# Minibinder variants against a Streptomyces primase/polymerase domain protein

The target was the DNA primase/polymerase bifunctional N-terminal domain-containing protein from Streptomyces.

Target sequence: MSRNYREQLDWVPLSGYLLRKAGVQFDAVRLDGRGARLVADCLEGMTDGEPGPVVHRVNGRRSMYFLLPPGSTYRRPWPAVAVRFNGEAGRISYVPVPALEGDTWPLTWRFPPTEPGRFVHPLLLRSAVVALLLNRPGALGDG

Starting binder: GIERLLKELAKYIKIIAKKSPEVGQIVKELVELLANAPKHGYKLNGKAIINVIYLYIKKIGAPESIVKAVVKLLEQLVEEVKRAN

A model of the two together, with the target as the first chain:
């Protein structure tokens, strides 16, 4: 079965950054600290360099927002260190999204969006987080 | 074929799940992903995913013989899926 992707990258701002309501165009998972980079590297390996869009906040306590298909963070348990953004139970939460070019500090794309509707695979992300926790229990906080 | 490999892997996944139900479920789902790898929209590196599975089953203390058997079956699965597609 083939579907035309009609979704455009209309959620990416032309300049700077803005906050996008979670659970509309995408869900997100935030990982904090050094372990977030290790998870992103693992995803990069499992996808031959195309893991899906990942925003990196480079100031303060560094963090990464992995952008996932909308509705995809509800179905199974996630480790507590994986902070979910999705709009569950009517909660309103926002995810910072930078432009693809220009001055976007303190945000940058670790992996930019490339195609409409192409997001981080939820199973792969969850698998990478759990793998990191099993092998380096303190890398992402409490494990 | 693929069905035989999945049946053999399912036996090992049951053993893995006895040691860790969480790891068993993750491995089962990753095996299903590999078996359906030609599906739309995702570029998957079979070797890298097998390595992640290896780390899971090694960390929970699975016997070396089980680790080696699972990795070998997964390598065969990846090759069979490539050949079928």

All structures and binding effects described here came from computational prediction, not from bench measurements.

## Round 1: K43S

Binder loop residue K43, which rested against target D48, became serine. Predicted affinity fell, and the swap was dropped. S43 only grazed target T47 and D48, probably being too short to replace lysine's contact.

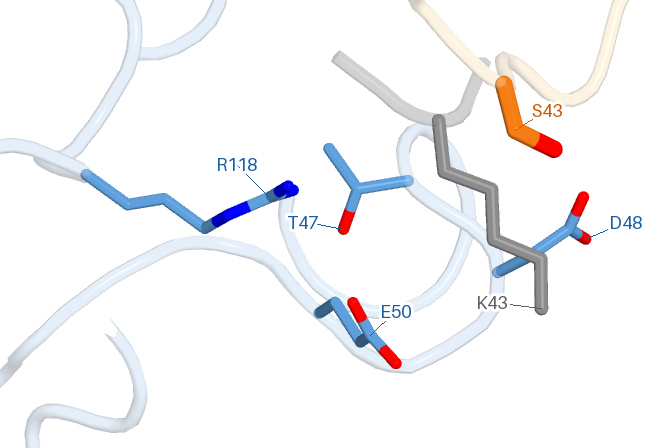
K43S near target T47, D48, E50 and R118, with the old side chain gray, the new one orange and target residues blue. Here and below, any dashes link polar atoms that lie close in one sampled model; the description keeps to bonds found in a majority of the models.

## Round 2: I26N, N45L, L55S

Before these swaps, binder I26 touched target V130, N45 hydrogen-bonded to target M46 and D48, and L55 brushed target N135. The bottom line was far poorer predicted binding. No reliable bound arrangement emerged, so the contacts could not explain the loss, and the starting design stayed.

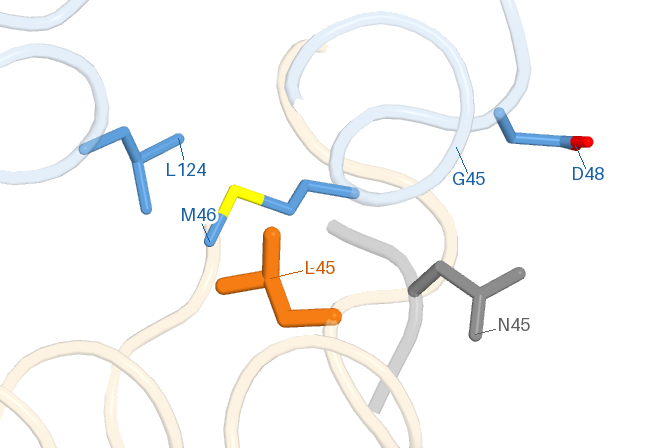
N45L beside target G45, M46, D48 and L124.

## Round 3: Y42H

Histidine replaced binder Y42, a loop residue lying against target H121. The takeaway was that modelled binding held steady, and the swap was not kept. H42 retained that contact and hydrogen-bonded to the target's F119 backbone, suggesting that either ring suited this spot.

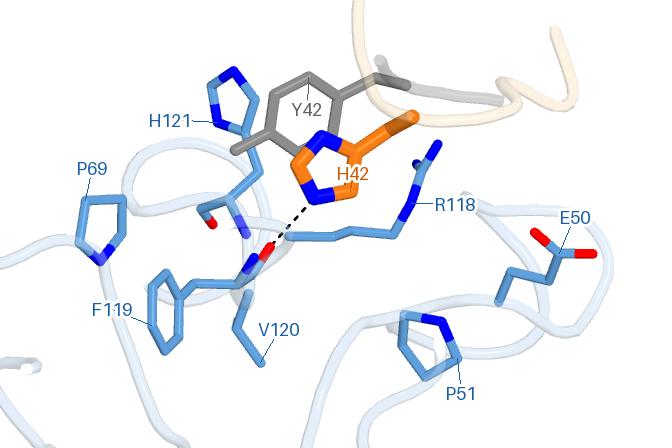
Y42H near target R118, F119, V120 and H121.

## Round 4: L30N

L30, on binder helix 2, contacted target L123 and S127 before becoming asparagine. The predicted interaction lost strength against the best design so far. N30 hydrogen-bonded to S127, but both it and binder L33 lost L123. The polar bond apparently could not repay the lost hydrophobic packing.

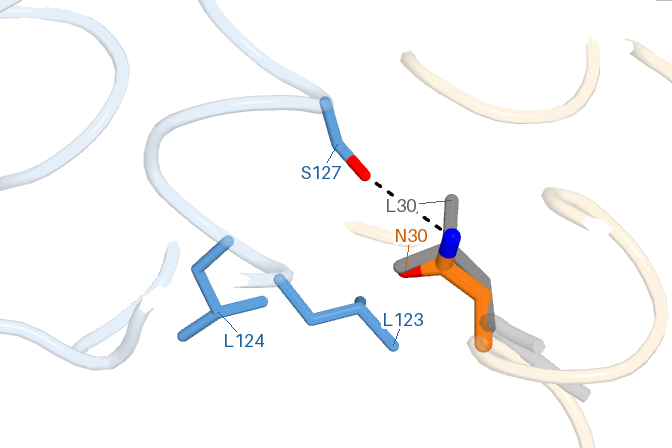
L30N facing target L123, L124 and S127.

## Round 5: V52W

V52, on binder helix 3, sat against target M46 and was swapped for tryptophan. With this change, computed affinity fell. W52 reached target C42, M46 and A131, but binder A48 and K59 lost their contacts, as though the large ring had wedged them away.

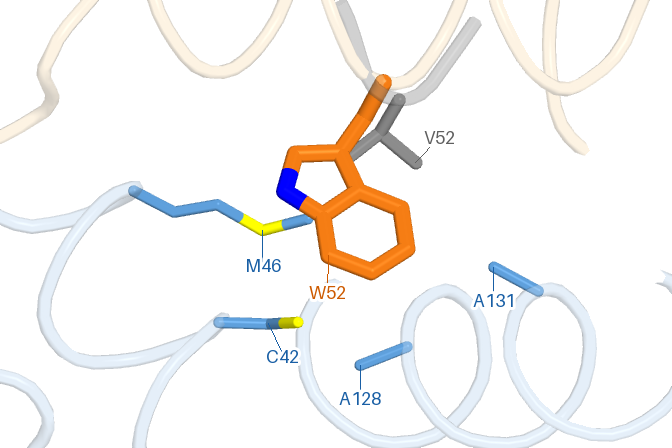
V52W among target C42, M46, A128 and A131.

## Round 6: N45Y

Tyrosine replaced binder loop residue N45, which touched target M46 and D48 and hydrogen-bonded to both. The net result was poorer predicted binding. Y45 kept the backbone bond to M46 and met target G45, but lost D48, a likely cause of the decline.

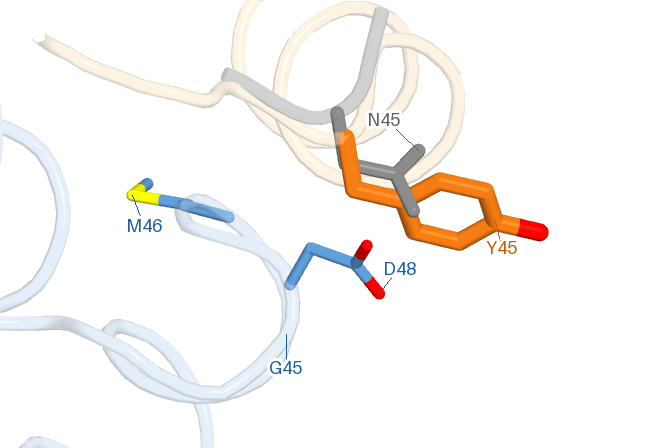
N45Y beside target G45, M46 and D48.

## Round 7: K68E

K68, on binder helix 4, had no lasting target contact and became glutamate. Modelled binding held steady, so the starting design remained in place. E68 also stayed clear of the target, which probably made the charge reversal harmless.

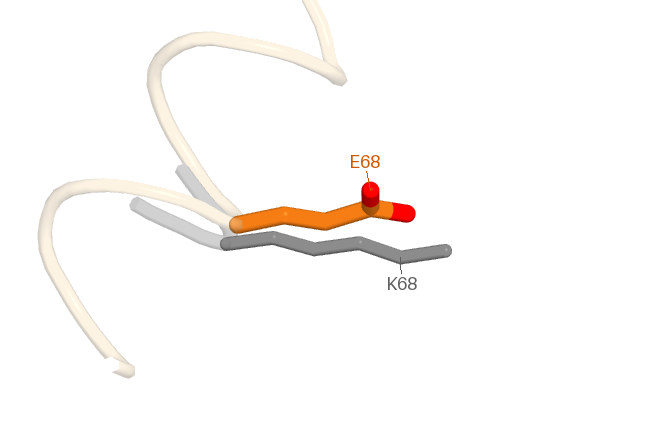
K68E, with no target residue close enough to draw.

## Round 8: L33I, K43H, N45T

These swaps altered binder L33, which met target H121, L123 and L124, along with K43 and N45, which both touched target D48. The predicted interaction was far weaker than in the best design so far. The binder could not be placed with confidence, leaving each swap's share unknown.

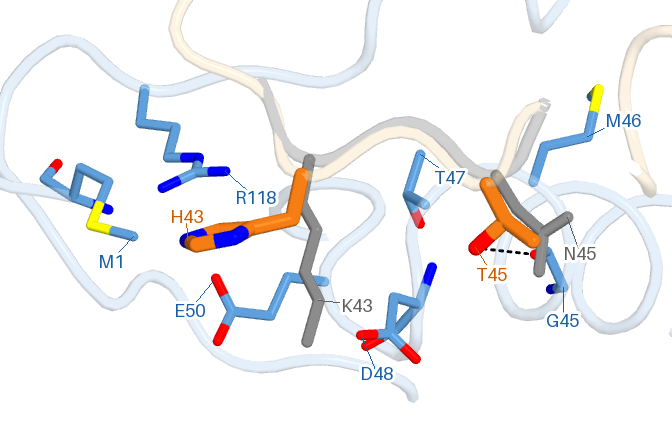
N45T and K43H near target M46, T47, D48 and E50.

## Round 9: Y54E

Glutamate replaced Y54, a binder helix 3 residue without a stable target contact. Predicted affinity rose, and this became the best design so far. E54 did not engage the target either. Elsewhere, binder I26 gained target R126, while binder Y56 and K59 lost hydrogen bonds to the target backbone. These shifts did not clearly explain the gain.

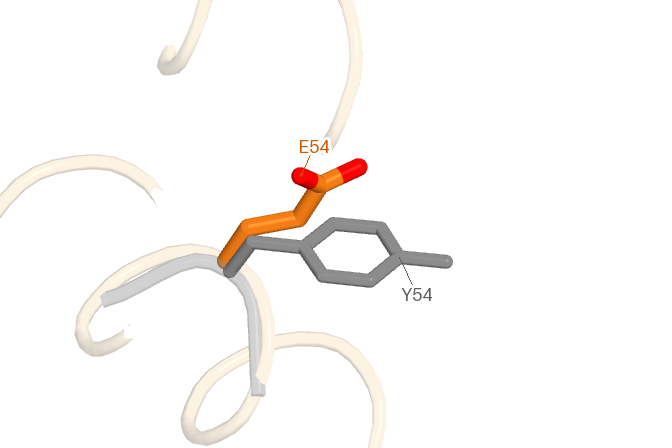
Y54E, with no target residue within drawing range.

## Round 10: E29H, A48L, K59Q

In the Y54E design, binder E29, A48 and K59 touched target L123, M46 and L134, respectively. The bottom line on swapping all three was much poorer predicted binding. H29 and Q59 kept their partners, whereas L48 met target G45 instead of M46. Crowding at 48 or the removed charges may have contributed.

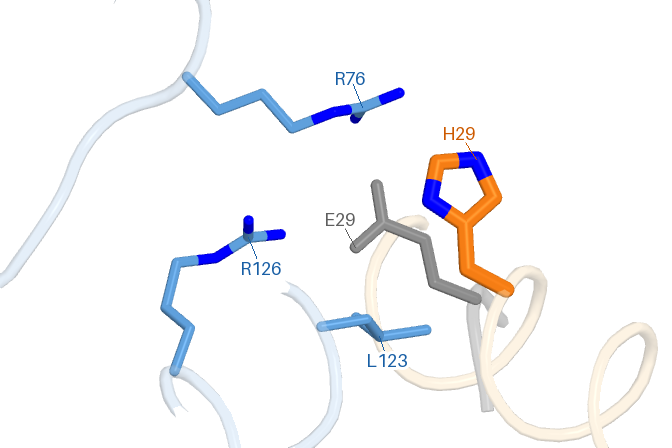
E29H near target R76, L123 and R126.

## Round 11: L33N, H40F, G41Y

Binder L33 lay against target H121, L123 and L124, H40 had no regular partner, and the G41 backbone hydrogen-bonded to target R118. The takeaway for these swaps was that modelled binding deteriorated sharply. N33 scarcely reached its patch, F40 stayed unengaged, and Y41 touched R118 without the bond. Binder N45 also lost its bond to target D48, so several losses probably added up.

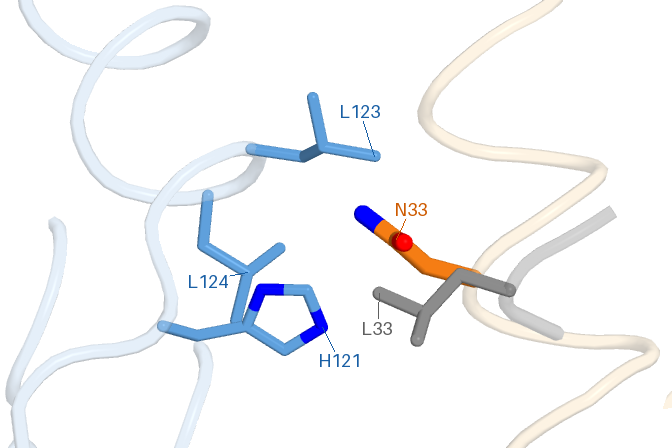
L33N facing target H121, L123 and L124.

## Round 12: N45H

Binder N45, hydrogen-bonded to target M46 and D48, became histidine. The predicted interaction lost much strength against the best design so far. H45 still touched both residues and kept the M46 backbone bond, but the D48 bond vanished. As with tyrosine, this suggested that asparagine's particular hydrogen-bonding geometry mattered.

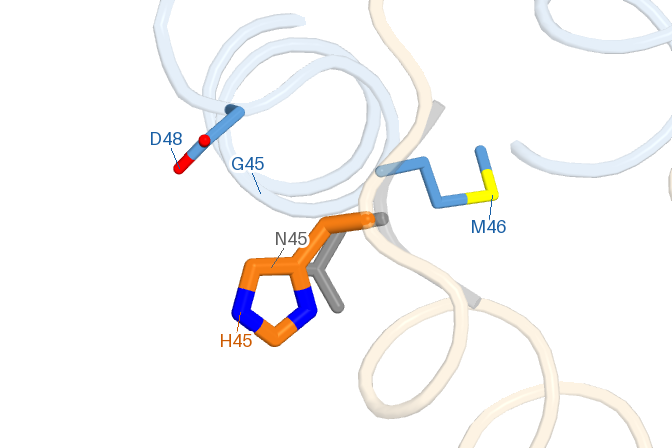
N45H beside target G45, M46 and D48.

## Round 13: L33W

Tryptophan replaced binder L33 in its helix 2 seat against target H121, L123 and L124. The swap lowered computed affinity. W33 kept those partners, but binder N45 no longer nestled against target D48. The extra bulk may have disturbed the neighbouring loop's fit.

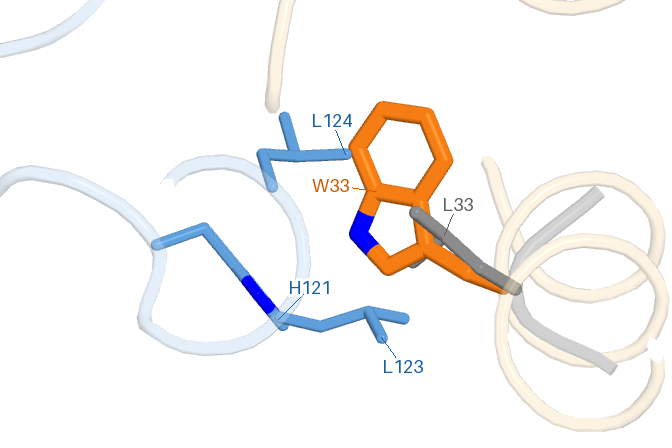
L33W beside target H121, L123 and L124.

## Round 14: R4K, Y56F, K59A

Binder R4, on helix 1, had no consistent target contact. Binder Y56 lay along target S127, V130, A131 and L134, hydrogen-bonding to the S127 backbone, and K59 touched L134. Overall, predicted binding improved, and all three swaps joined Y54E in the best design so far. F56 kept the packing without the bond, and A59 still reached L134. The hydroxyl seemed dispensable, though no single swap could be credited.

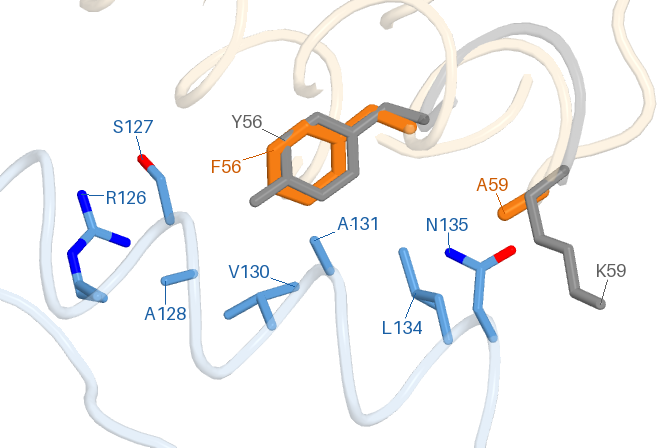
Y56F and K59A along target S127, V130, A131 and L134.

## Round 15: A59K

Binder A59, touching target L134, was returned to lysine. The takeaway was essentially unchanged predicted binding, so alanine stayed. K59 also touched L134, and binder L55 gained target A131. This suggested that the previous gain owed more to Y56F or R4K than to K59A.

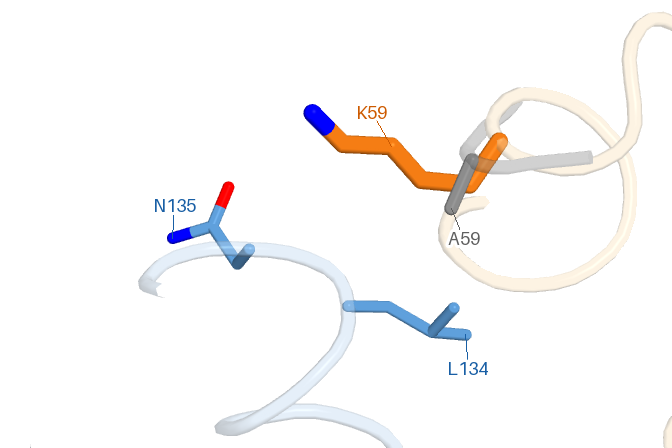
A59K near target L134 and N135.

## Round 16: E29W, Y42H, L55Q

Binder E29 now formed salt bridges with target R76 and R126, Y42 bonded to the target's F119 backbone, and L55 skimmed target N135. With all three swapped, the modelled interaction lost strength against the best design so far. W29 kept only target L123, H42 only target H121, and Q55 remained marginal. Since Y42H had been neutral earlier, the lost salt bridges were a plausible but unproven cause.

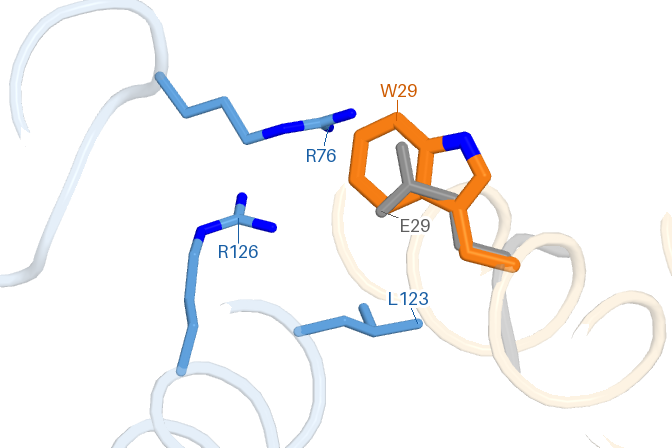
E29W near target R76, L123 and R126.

## Round 17: Y42F

Phenylalanine replaced binder Y42, which touched target H121 and bonded to the F119 backbone. Predicted affinity held steady, and tyrosine was retained. F42 lost the bond but kept H121, suggesting that the ring mattered more than the hydroxyl.

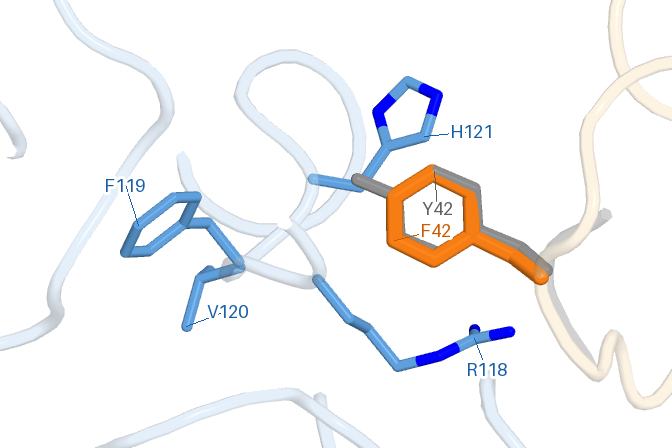
Y42F near target R118, F119, V120 and H121.

## Round 18: V52W

Binder V52, still against target M46, became tryptophan in the updated design. The bottom line was far poorer predicted binding. W52 touched target C42, M46, A128 and A131, yet binder A48 again lost M46, and the salt bridge to target R126 passed from binder E29 to E22. The ring probably shifted how the binder sat.

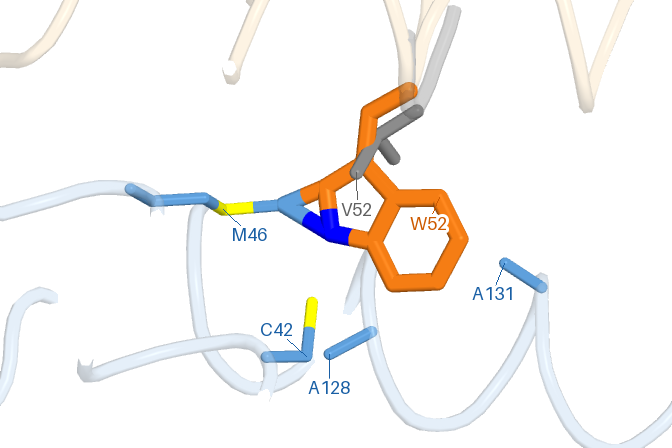
V52W among target C42, M46, A128 and A131.

## Round 19: F56L

Leucine replaced binder F56, which spanned target S127, V130, A131 and L134. The takeaway was improved predicted binding, and the swap was kept. L56 touched only V130 and A131. A smaller hydrophobic side chain may have fitted this target helix more comfortably, though the contacts alone did not explain the gain.

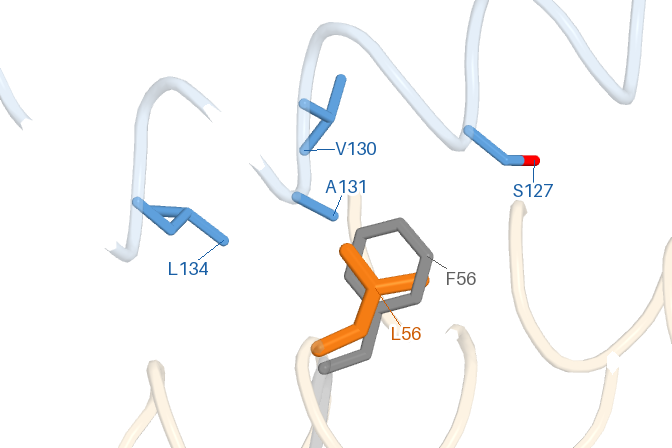
F56L along target S127, V130, A131 and L134.

## The final design and what the predictions favored

The best design overall came from round 19. It carried R4K, Y54E, Y56L and K59A, and was predicted to bind far better than the start, with a confidently modelled interface.

Final binder: GIEKLLKELAKYIKIIAKKSPEVGQIVKELVELLANAPKHGYKLNGKAIINVIELLIKAIGAPESIVKAVVKLLEQLVEEVKRAN

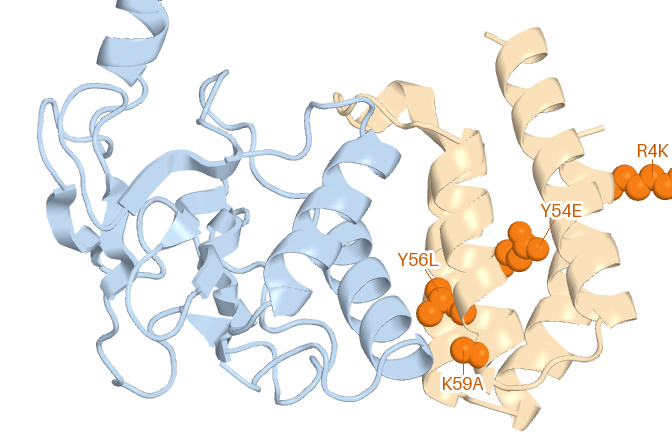
The final complex, with the target pale blue, the binder pale orange and side chains differing from the start as orange spheres.

The predictions favored a binder face of modestly sized hydrophobic side chains. On helix 2, I26, L30 and L33 covered target L123, L124, S127 and V130. On helix 3, A48, I49 and V52 gathered around target M46, while L56 met target V130 and A131.

Polar contacts completed this face. Binder position 45 favored asparagine, bonded to target D48, and position 43 favored lysine over serine beside the target's acidic D48 and E50. Binder E29 paired with target R76, although it was never changed alone. Position 42 accepted each aromatic ring tried, 59 took alanine or lysine, and 54 favored glutamate over tyrosine for unclear reasons.

The predictions argued against replacing binder N45, putting tryptophan at 33 or 52, or making 30 and probably 33 polar. On this target, a side chain that reached more residues was not necessarily a better fit.